# An antibody Fv against a bacterial DUF3781 domain-containing protein

The binder covers a surface of the target, a bacterial DUF3781 domain-containing protein, formed by two helical stretches and the loops flanking the second of them. This surface is rich in charged and polar side chains, with a few hydrophobic ones among them.

Target sequence: MNKEILLSNIDKIHTTKMGMDRIKKNLKLNTNDIIEYCKNKILDKNCNIYKQGKNWYCEINNIRITINAYSYTIITSHTIH

Starting Fv: VH: QVQLQESGPGLVKPSETLSLTCTVSGFSLSGYRFHWVRQAPGKGLEWLGVIDEDGKTNYNTPFTSRLTISVDTSKNQFSLKLSSVTAADTAVYYCARQRLQGLAHWGQGTLVTVSS VL: EIVLTQSPDFQSVTPKEKVTITCRASQSVRIGLHWYQQKPDQSPKLLIKHRKKLHSGIPSRFSGSGSGTDFTLTINSLEAEDAATYYCQQSESNIETFGQGTKLEIK

Computed backbone of the complex, before any changes:
């Protein structure tokens, strides 16, 4: 799947206030700029981006960010081992 | 408000090491990348390198043998060392923070003159 | 190394007119092309990121366009304060580069 589709639509990535609080907790972030953090990880050249089912999966530095491919909503973000 | 401040000696002798520190205030380093860019008098911008919060770097090719960029997250600082300097290294040195791949925040710049 | 070549190097421009500056990349930079303004004795200022996204606080008379290797910065209805040097920058490669700059002066 061509990751350029997600990258070209980076500005559409969003989540709810509750989603931002969950991401901050799950990833133990110190920043309040949660959406920017996620977008920077997705834009990083080392980010492995693949589409599976209805979602984009973006993996970098043992972090996975899951994004709905149609709404560009961040569904979950968490650490992986 | 995000602020970046370059500091270090303004005069460096040829063959010595140029050493600069960028102090960052007003935000966390988490999830951001930090750049050094320089500009010789009357010339254009020259990218030197980048470092992330984990200390991973990329350096511009002409500088790979002379340039070291490092980060100290406990002090909210990152630094530049350029060894074996010559007059060609005389420039204004900028530190900058990346946002969505653009360099959105810049320090004021510090002039470093290489002269005996 | 990805080389960015700007055109023109220098342009004397009239207020209220449309100004176009180009940036050509030696290979594709995808969305990783950004524009900066630098006034004398000042730090560079981000104008546009990702080819066409206007940075926060930048006047709407600035716009960007292009794709792949050919990119354009446009200033619609130039103002006197727009006299500056403009740089494109690519972030596609691990080794990032700037164009050589385009200096705009007001007639």
């Amino acid at each position: 799947m061509n990751k350029e589709i997600l990258l070209s639509n980076i500005d559409k990535i969003h989540t709810t206030k509750m989603g931002m609080d969950r991401i901050k907790k799950n990833l133990k972030l110190n920043t309040n700029d949660i959406i920017e953090y996620c977008k920077n990880k997705i834009l990083d050249k080392n980010c492995n981006i693949y589409k599976q089912g209805k979602n984009w999966y973006c993996e970098i530095n043992n972090i996975r960010i899951t994004i709905n491919a149609y709404s560009y909503t961040i569904i979950t973000s968490h650490t992986i081992h | 408000q995000v602020q970046l401040q370059e500091s270090g000696p303004g005069l460096v002798k040829p063959s010595e090491t140029l050493s600069l520190t960028c102090t960052v205030s007003g935000f966390s380093l988490s999830g951001y990348r930090f750049h050094w860019v320089r500009q010789a008098p009357g010339k254009g911008l020259e990218w030197l390198g980048v470092i992330d919060e984990d200390g991973k770097t990329n350096y511009n090719t002409p500088f790979t043998s002379r340039l070291t960029i490092s980060v100290d997250t406990s002090k909210n600082q990152f630094s530049l060392k350029l060894s074996s300097v010559t007059a060609a290294d005389t420039a204004v040195y900028y530190c900058a923070r990346q946002r969505l791949q653009g360099l959105a925040h810049w320090g004021q710049g510090t002039l470093v003159t290489v002269s005996s | 190394e990805i080389v960015l070549t700007q055109s023109p190097d220098f342009q004397s421009v009239t207020p209220k007119e449309k100004v176009t500056i180009t940036c050509r990349a030696s290979q594709s930079v995808r969305i990783g092309l950004h524009w900066y303004q630098q006034k004398p004795d000042q730090s560079p200022k981000l104008l546009i990121k990702h080819r066409k996204k206007l940075h926060s606080g930048i006047p709407s008379r600035f716009s960007g366009s292009g794709s792949g290797t050919d990119f354009t910065l446009t200033i619609n209805s130039l103002e006197a304060e727009d006299a500056a040097t403009y740089y494109c920058q690519q972030s596609e490669s691990n080794i990032e580069t700037f164009g050589q700059g385009t200096k705009l002066e007001i007639k």

Binder residues carry the label VH or VL, and numbering runs sequentially along each chain instead of following an antibody scheme. All structures, and every gain, loss or lack of change in binding, are computed estimates and not measurements.

## The CDR-H1 loop

The first mutant carries VH Ser30→Ile, replacing a serine that only grazes target Leu29 and Tyr37. In the prediction, it seems to bind more strongly than the starting design, and it becomes the current lead. The isoleucine rests against target Asn30, Thr31 and Tyr37, so the larger side chain probably fills space that serine leaves open.

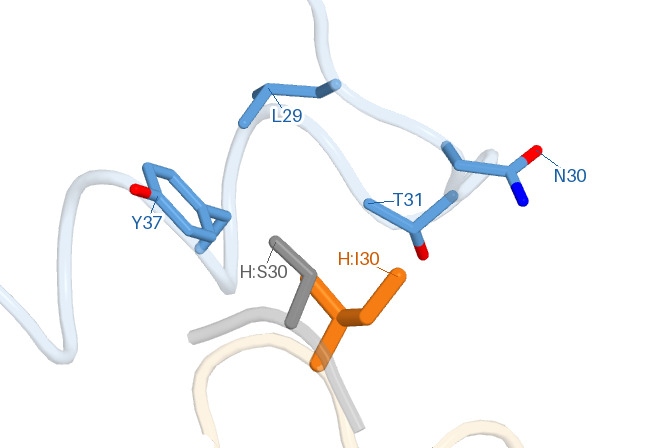
VH Ser30→Ile beside target Leu29, Asn30, Thr31 and Tyr37, with the old side chain in gray, the new one in orange and target residues in blue. These views use one predicted model apiece and draw its polar contacts as dashes; the text goes by what most predictions agree on, which may be fewer bonds.

The next mutant combines VH Leu29→Ile and VH Tyr32→Lys. The leucine has no lasting contact with the target, while the tyrosine hydrogen-bonds to target Asp33 and Glu36 and leans on the latter. The binder is now predicted to bind more readily, and both mutations are carried forward.

VH Ile29 also stays out of contact, but VH Lys32 lies along both acidic residues and forms a salt bridge with target Asp33. Nearby, VH Ile30 trades its contact with target Tyr37 for a backbone hydrogen bond to Thr31, and VH Glu53 settles against target Tyr37 and Asn40. Charge pairing is a likely source of the gain, although this mutant does not separate the two mutations.

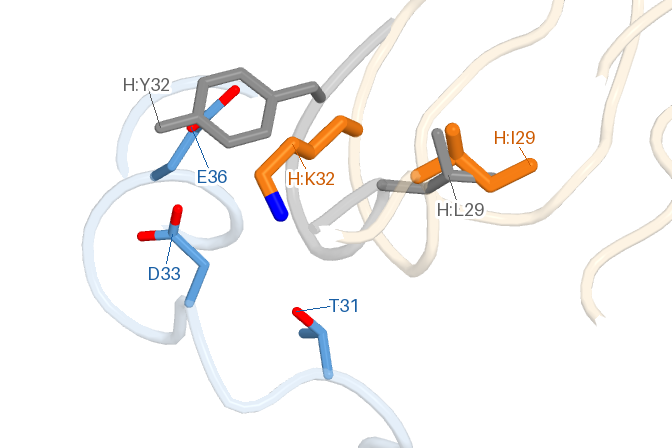
VH Tyr32→Lys and VH Leu29→Ile with target Thr31, Asp33 and Glu36, the old binder overlaid on the new pose.

VH Lys32→Tyr exchanges the lysine paired with target Asp33 for the original residue, leaving VH Ile29 in place. With this mutation, predicted binding gets worse, and the lysine stays. Tyrosine recovers its hydrogen bonds to target Asp33 and Glu36, but the salt bridge goes and the adjustments at VH Ile30 and VH Glu53 are undone. The comparison isolates VH position 32 and suggests that this acidic patch prefers a positive charge to a neutral hydrogen-bond donor.

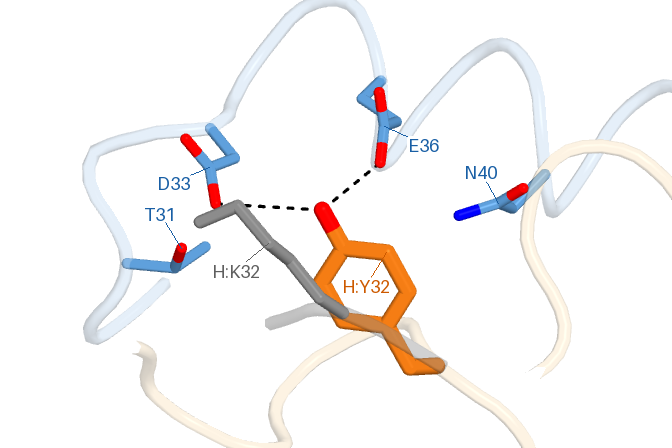
VH Lys32→Tyr with target Thr31, Asp33, Glu36 and Asn40.

## Charged positions in and around the VH loops

VH Glu53→Arg, VL Ile31→Phe and VL Lys49→Arg are made together. The glutamate contacts target Tyr37 and Asn40 and forms a salt bridge with Lys41. The isoleucine sits against target Glu4 and Leu7, and the framework lysine scarcely reaches target Asp11. Here the mutations lower predicted binding sharply, and none is kept.

The mutant cannot be placed reliably on the target, so its contacts are unknown. An arginine facing target Lys41 may be repelled, but either VL mutation could also be responsible.

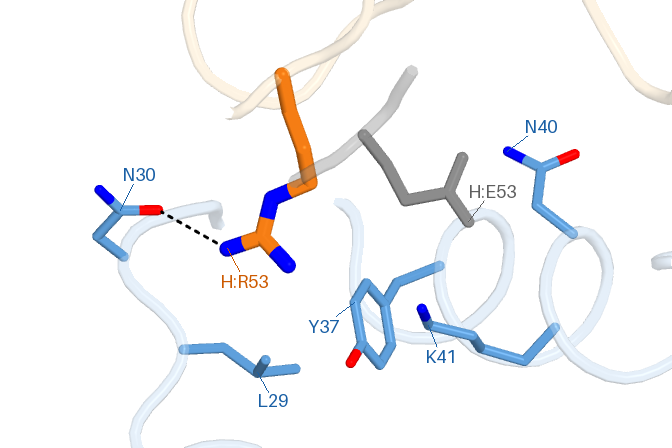
VH Glu53→Arg with target Leu29, Asn30, Tyr37, Asn40 and Lys41.

Another mutant joins VH Ile30→Glu, VH Lys32→Asn and VH Arg97→Trp. In the current lead, the isoleucine contacts target Asn30 and Thr31, while the lysine and arginine form salt bridges with target Asp33 and Glu36, respectively. As modelled, the mutant appears to bind far less strongly than the current lead, and it is set aside.

VH Glu30 hydrogen-bonds to target Asn30, but VH Asn32 only brushes target Thr31 and VH Trp97 finds no stable partner. The original salt bridges are lost, though VH Arg99 picks up target Asp33. Removing positive charges and adding a negative one near an acidic patch plausibly explains the drop, but the share of each mutation is unresolved.

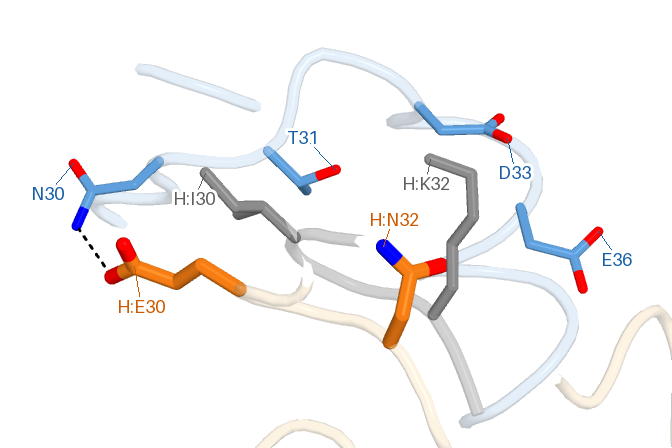
VH Ile30→Glu and VH Lys32→Asn with target Asn30, Thr31, Asp33 and Glu36.

VH Glu53→His with VH Arg97→Tyr replaces the residues that pair with target Lys41 and Glu36, respectively. The binder is now expected to bind much less readily, so the current lead stands. No dependable model of the complex emerges. Lost charge pairing is a possible cause, and both mutants lacking VH Arg97 fare very poorly, but neither changes that residue alone.

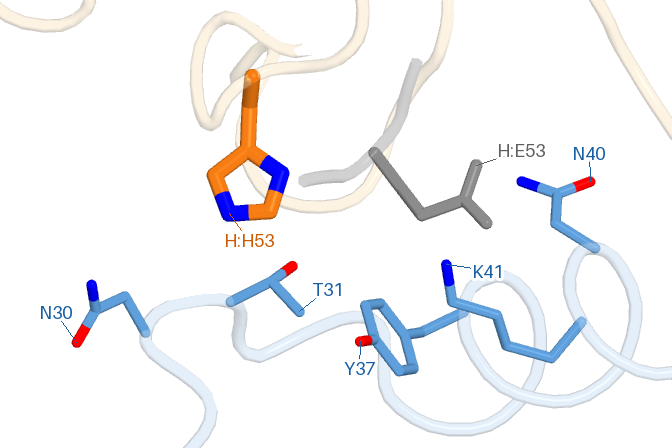
VH Glu53→His with target Asn30, Thr31, Tyr37, Asn40 and Lys41, the mutant overlaid on the earlier design's pose.

## The CDR-L3 loop

VL Glu92→Met alters a residue in marginal contact with target Lys45. For this mutation, computed binding gets worse, and the glutamate is retained. Methionine makes just as little contact with that lysine, so the local contacts do not explain the result. Shifts elsewhere may contribute: VL Arg51 loses its links to target Glu4 and Ser8, although VL Arg30 gains a salt bridge to target Glu4.

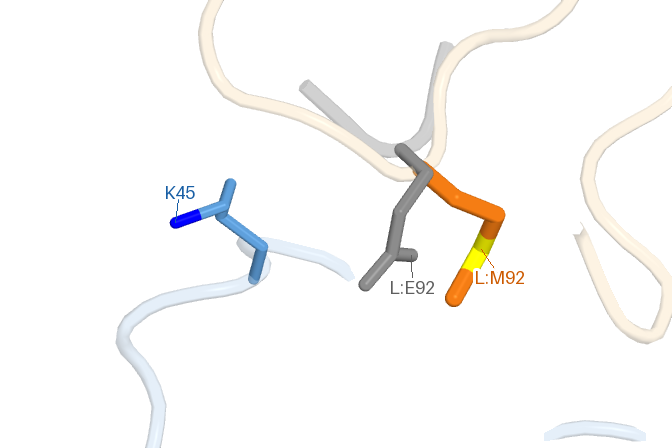
VL Glu92→Met with target Lys45.

VL Asn94→Tyr changes a residue that just skims target Asn46. Here the mutation raises predicted binding, and the mutant becomes the current lead. The tyrosine hydrogen-bonds to target Asp44 and Asn46 and lies against Asp44 and Lys45. VL Arg30 and VL His50 also gain contacts with target Leu43, while VH Arg33 gives up a salt bridge to target Asp44. Tyrosine probably suits this polar loop because it reaches farther than asparagine, offering a broad ring for packing and a hydroxyl for hydrogen bonding.

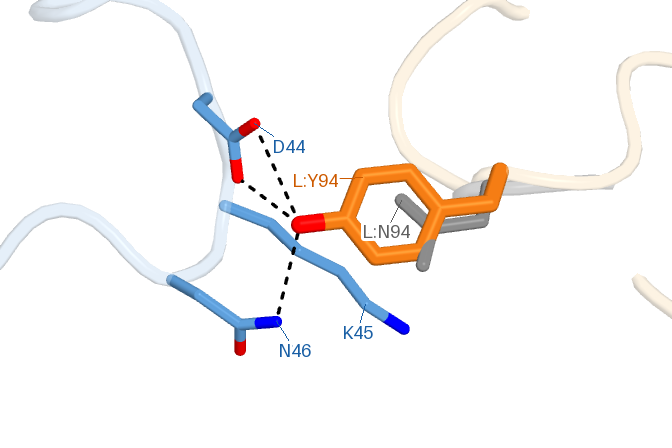
VL Asn94→Tyr with target Asp44, Lys45 and Asn46.

## CDR-H3 and the neighbouring VH loops

VH Gln98→Glu, VH Arg99→Lys and VH Leu100→Val change consecutive residues of CDR-H3. The glutamine lightly touches target Glu36 and Asn40, the arginine forms a salt bridge with target Glu36, and the leucine rests on target Lys39 and Leu43. The modelled mutant seems to bind more strongly than the current lead, and all three mutations are carried forward.

The mutated residues themselves engage the target less. VH Glu98 remains peripheral, VH Lys99 lacks the salt bridge, and VH Val100 keeps only target Lys39. Elsewhere, VH Arg33 now meets target Asn40 and VL Arg30 meets target Leu7, while VL His50 and VL Lys53 lose contacts. These exchanges do not clearly explain the gain, and no single mutation can be credited.

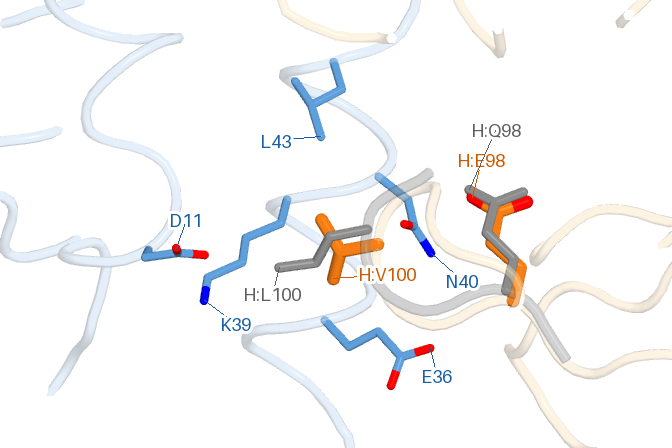
VH Leu100→Val and VH Gln98→Glu with target Asp11, Glu36, Lys39, Asn40 and Leu43.

VH Glu53→Gln puts a neutral amide in place of the acid that contacts target Tyr37 and Asn40 and pairs with Lys41. The binder is predicted to bind much as before, and the current lead is unchanged. Glutamine keeps only the contact with target Tyr37. The salt bridge therefore appears dispensable in this background, perhaps because neighbouring VH Asp54 also pairs with target Lys41 in the current lead.

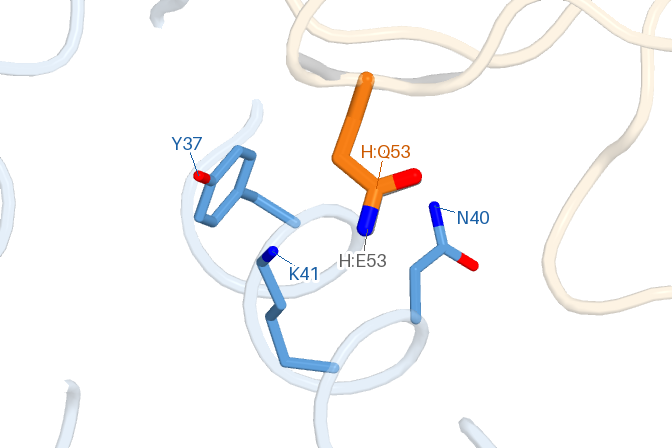
VH Glu53→Gln with target Tyr37, Asn40 and Lys41.

VH Ile30→Met replaces a residue that lies against target Asn30 and Thr31 and makes a backbone hydrogen bond to the latter. With this mutation, computed binding stays about where it was, and isoleucine is kept. Methionine preserves the hydrogen bond and the packing against target Asn30, which suggests that either sizeable hydrophobic side chain can serve here.

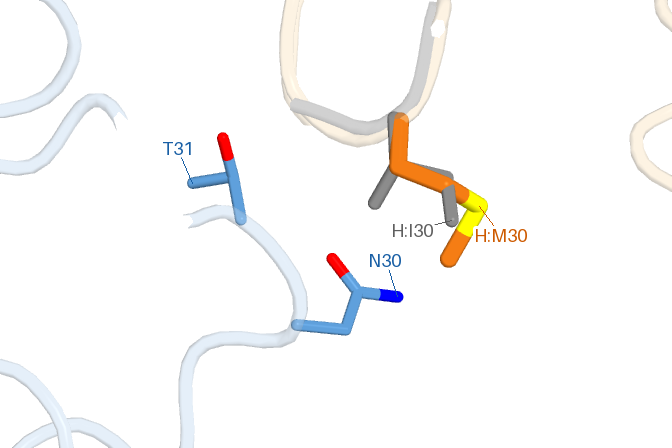
VH Ile30→Met with target Asn30 and Thr31.

VH Val100→Trp enlarges the side chain that touches target Lys39. Here the mutation lowers predicted binding, and valine stays. Tryptophan hydrogen-bonds to target Asp11 and spreads over Glu36, Lys39 and Leu43. However, VL Arg30 loses its contacts with target Leu7 and Leu43, and VL Ile31 also parts from that Leu43. The bulky ring may win its own contacts at the cost of displacing CDR-L1.

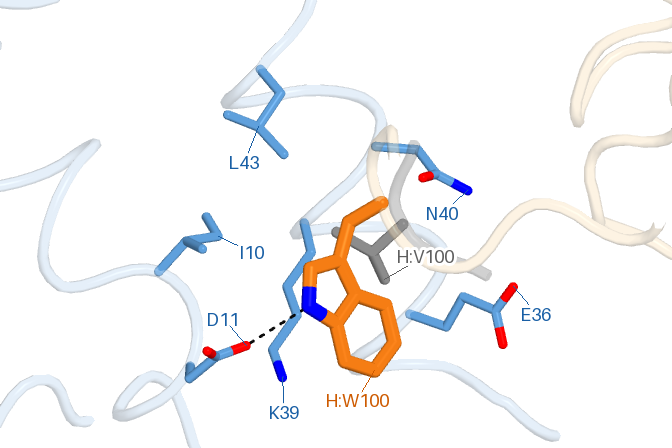
VH Val100→Trp with target Ile10, Asp11, Glu36, Lys39, Asn40 and Leu43.

## CDR-H3 and the VL loops

VH Val100→Leu is paired with VL Glu92→Asp. The valine contacts target Lys39, and the glutamate hardly reaches target Lys45. In the prediction, the mutant seems to bind about as strongly as the current lead, and neither mutation is adopted.

Leucine adds contact with target Leu43, and aspartate forms a salt bridge with target Lys45, which no longer rests against VL Tyr94. The gains and losses may cancel. The result also cautions against crediting valine alone for the earlier CDR-H3 improvement.

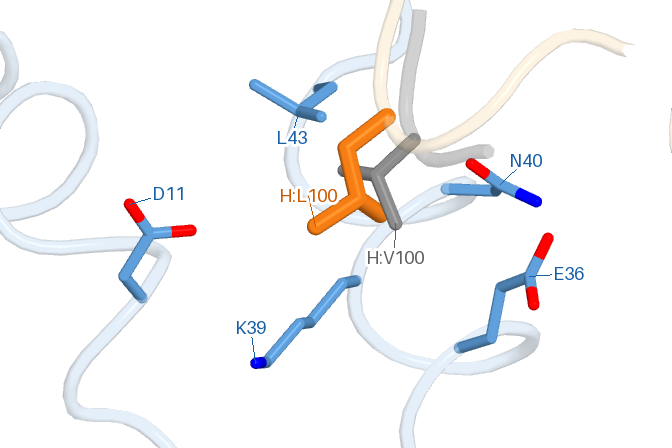
VH Val100→Leu with target Asp11, Glu36, Lys39, Asn40 and Leu43.

VH Glu98→Asn changes a residue in faint contact with target Glu36 and Asn40. The binder is expected to bind about as before, and the glutamate remains. Asparagine is equally peripheral, while target Asn40 gains a hydrogen bond with VH Glu53 and loses its packing with VH Arg33. A negative charge at VH position 98 thus seems unnecessary.

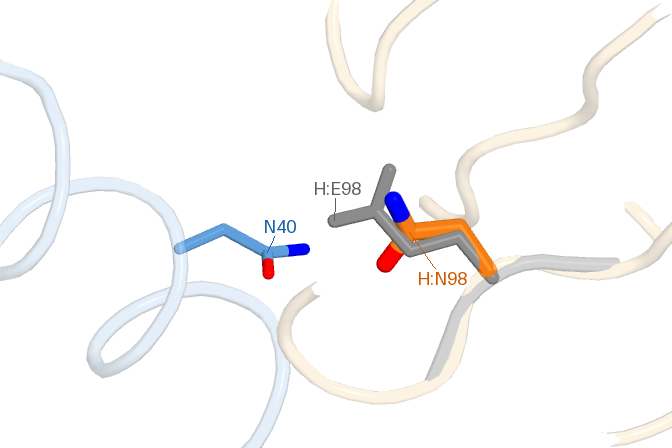
VH Glu98→Asn with target Asn40.

VL Arg30→Gln is combined with VL Glu92→Phe. The arginine touches target Leu7 and hydrogen-bonds to the backbone of Leu43, while sitting near the like charge of target Lys3. The glutamate grazes target Lys45. Here the mutations keep predicted binding roughly steady, and they are not carried forward.

Glutamine has only slight contact with target Lys3 and Leu7, whereas phenylalanine lies against target Lys45. Relief of repulsion and the new packing may offset the loss of the arginine's contacts.

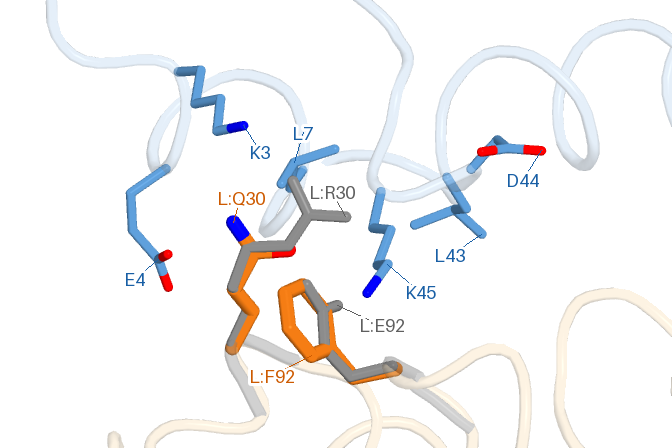
VL Arg30→Gln and VL Glu92→Phe with target Lys3, Glu4, Leu7, Leu43, Asp44 and Lys45.

## The interface as a whole

The best design carries Leu29→Ile, Ser30→Ile, Tyr32→Lys, Gln98→Glu, Arg99→Lys and Leu100→Val in VH, and Asn94→Tyr in VL. It is predicted to bind far better than the starting Fv, and its interface is modelled with confidence.

Final Fv: VH: QVQLQESGPGLVKPSETLSLTCTVSGFSIIGKRFHWVRQAPGKGLEWLGVIDEDGKTNYNTPFTSRLTISVDTSKNQFSLKLSSVTAADTAVYYCAREKVQGLAHWGQGTLVTVSS VL: EIVLTQSPDFQSVTPKEKVTITCRASQSVRIGLHWYQQKPDQSPKLLIKHRKKLHSGIPSRFSGSGSGTDFTLTINSLEAEDAATYYCQQSESYIETFGQGTKLEIK

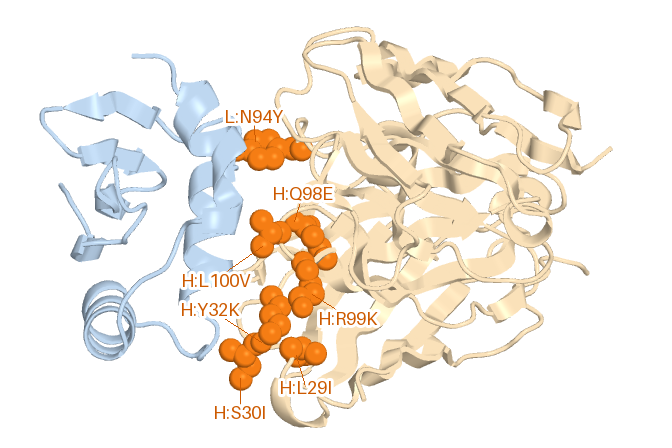
The final complex, with the target in pale blue, the binder in pale orange and the side chains that differ from the start as orange spheres.

The predictions most clearly favor three features, each isolated by a single mutation. VH position 30 does well with a sizeable hydrophobic residue, isoleucine or methionine, beside target Asn30 and Thr31. VH position 32 prefers lysine to tyrosine opposite target Asp33. VL position 94 benefits from a tyrosine that reaches the target loop from Asp44 to Asn46.

Around these, the modelled interface relies on complementary charges: VH Arg97 with target Glu36, VH Glu53 and VH Asp54 with target Lys41, VL Arg51 with target Glu4, and VL Lys53 with target Asp11. VL Ile31 covers target Leu7 and, with VH Gln101, target Leu43. VH position 100 appears best served by a modest aliphatic side chain, while glutamine is tolerated at VH position 53 and asparagine at VH position 98.

The predictions disfavor tryptophan at VH position 100 and, for unclear reasons, methionine at VL position 92. The largest predicted losses come from combined mutations that remove VH Arg97 or reverse the charge at VH position 53. Overall, they favor preserving the charge pattern and adding contact at the target's loops without crowding the binder residues on its helices.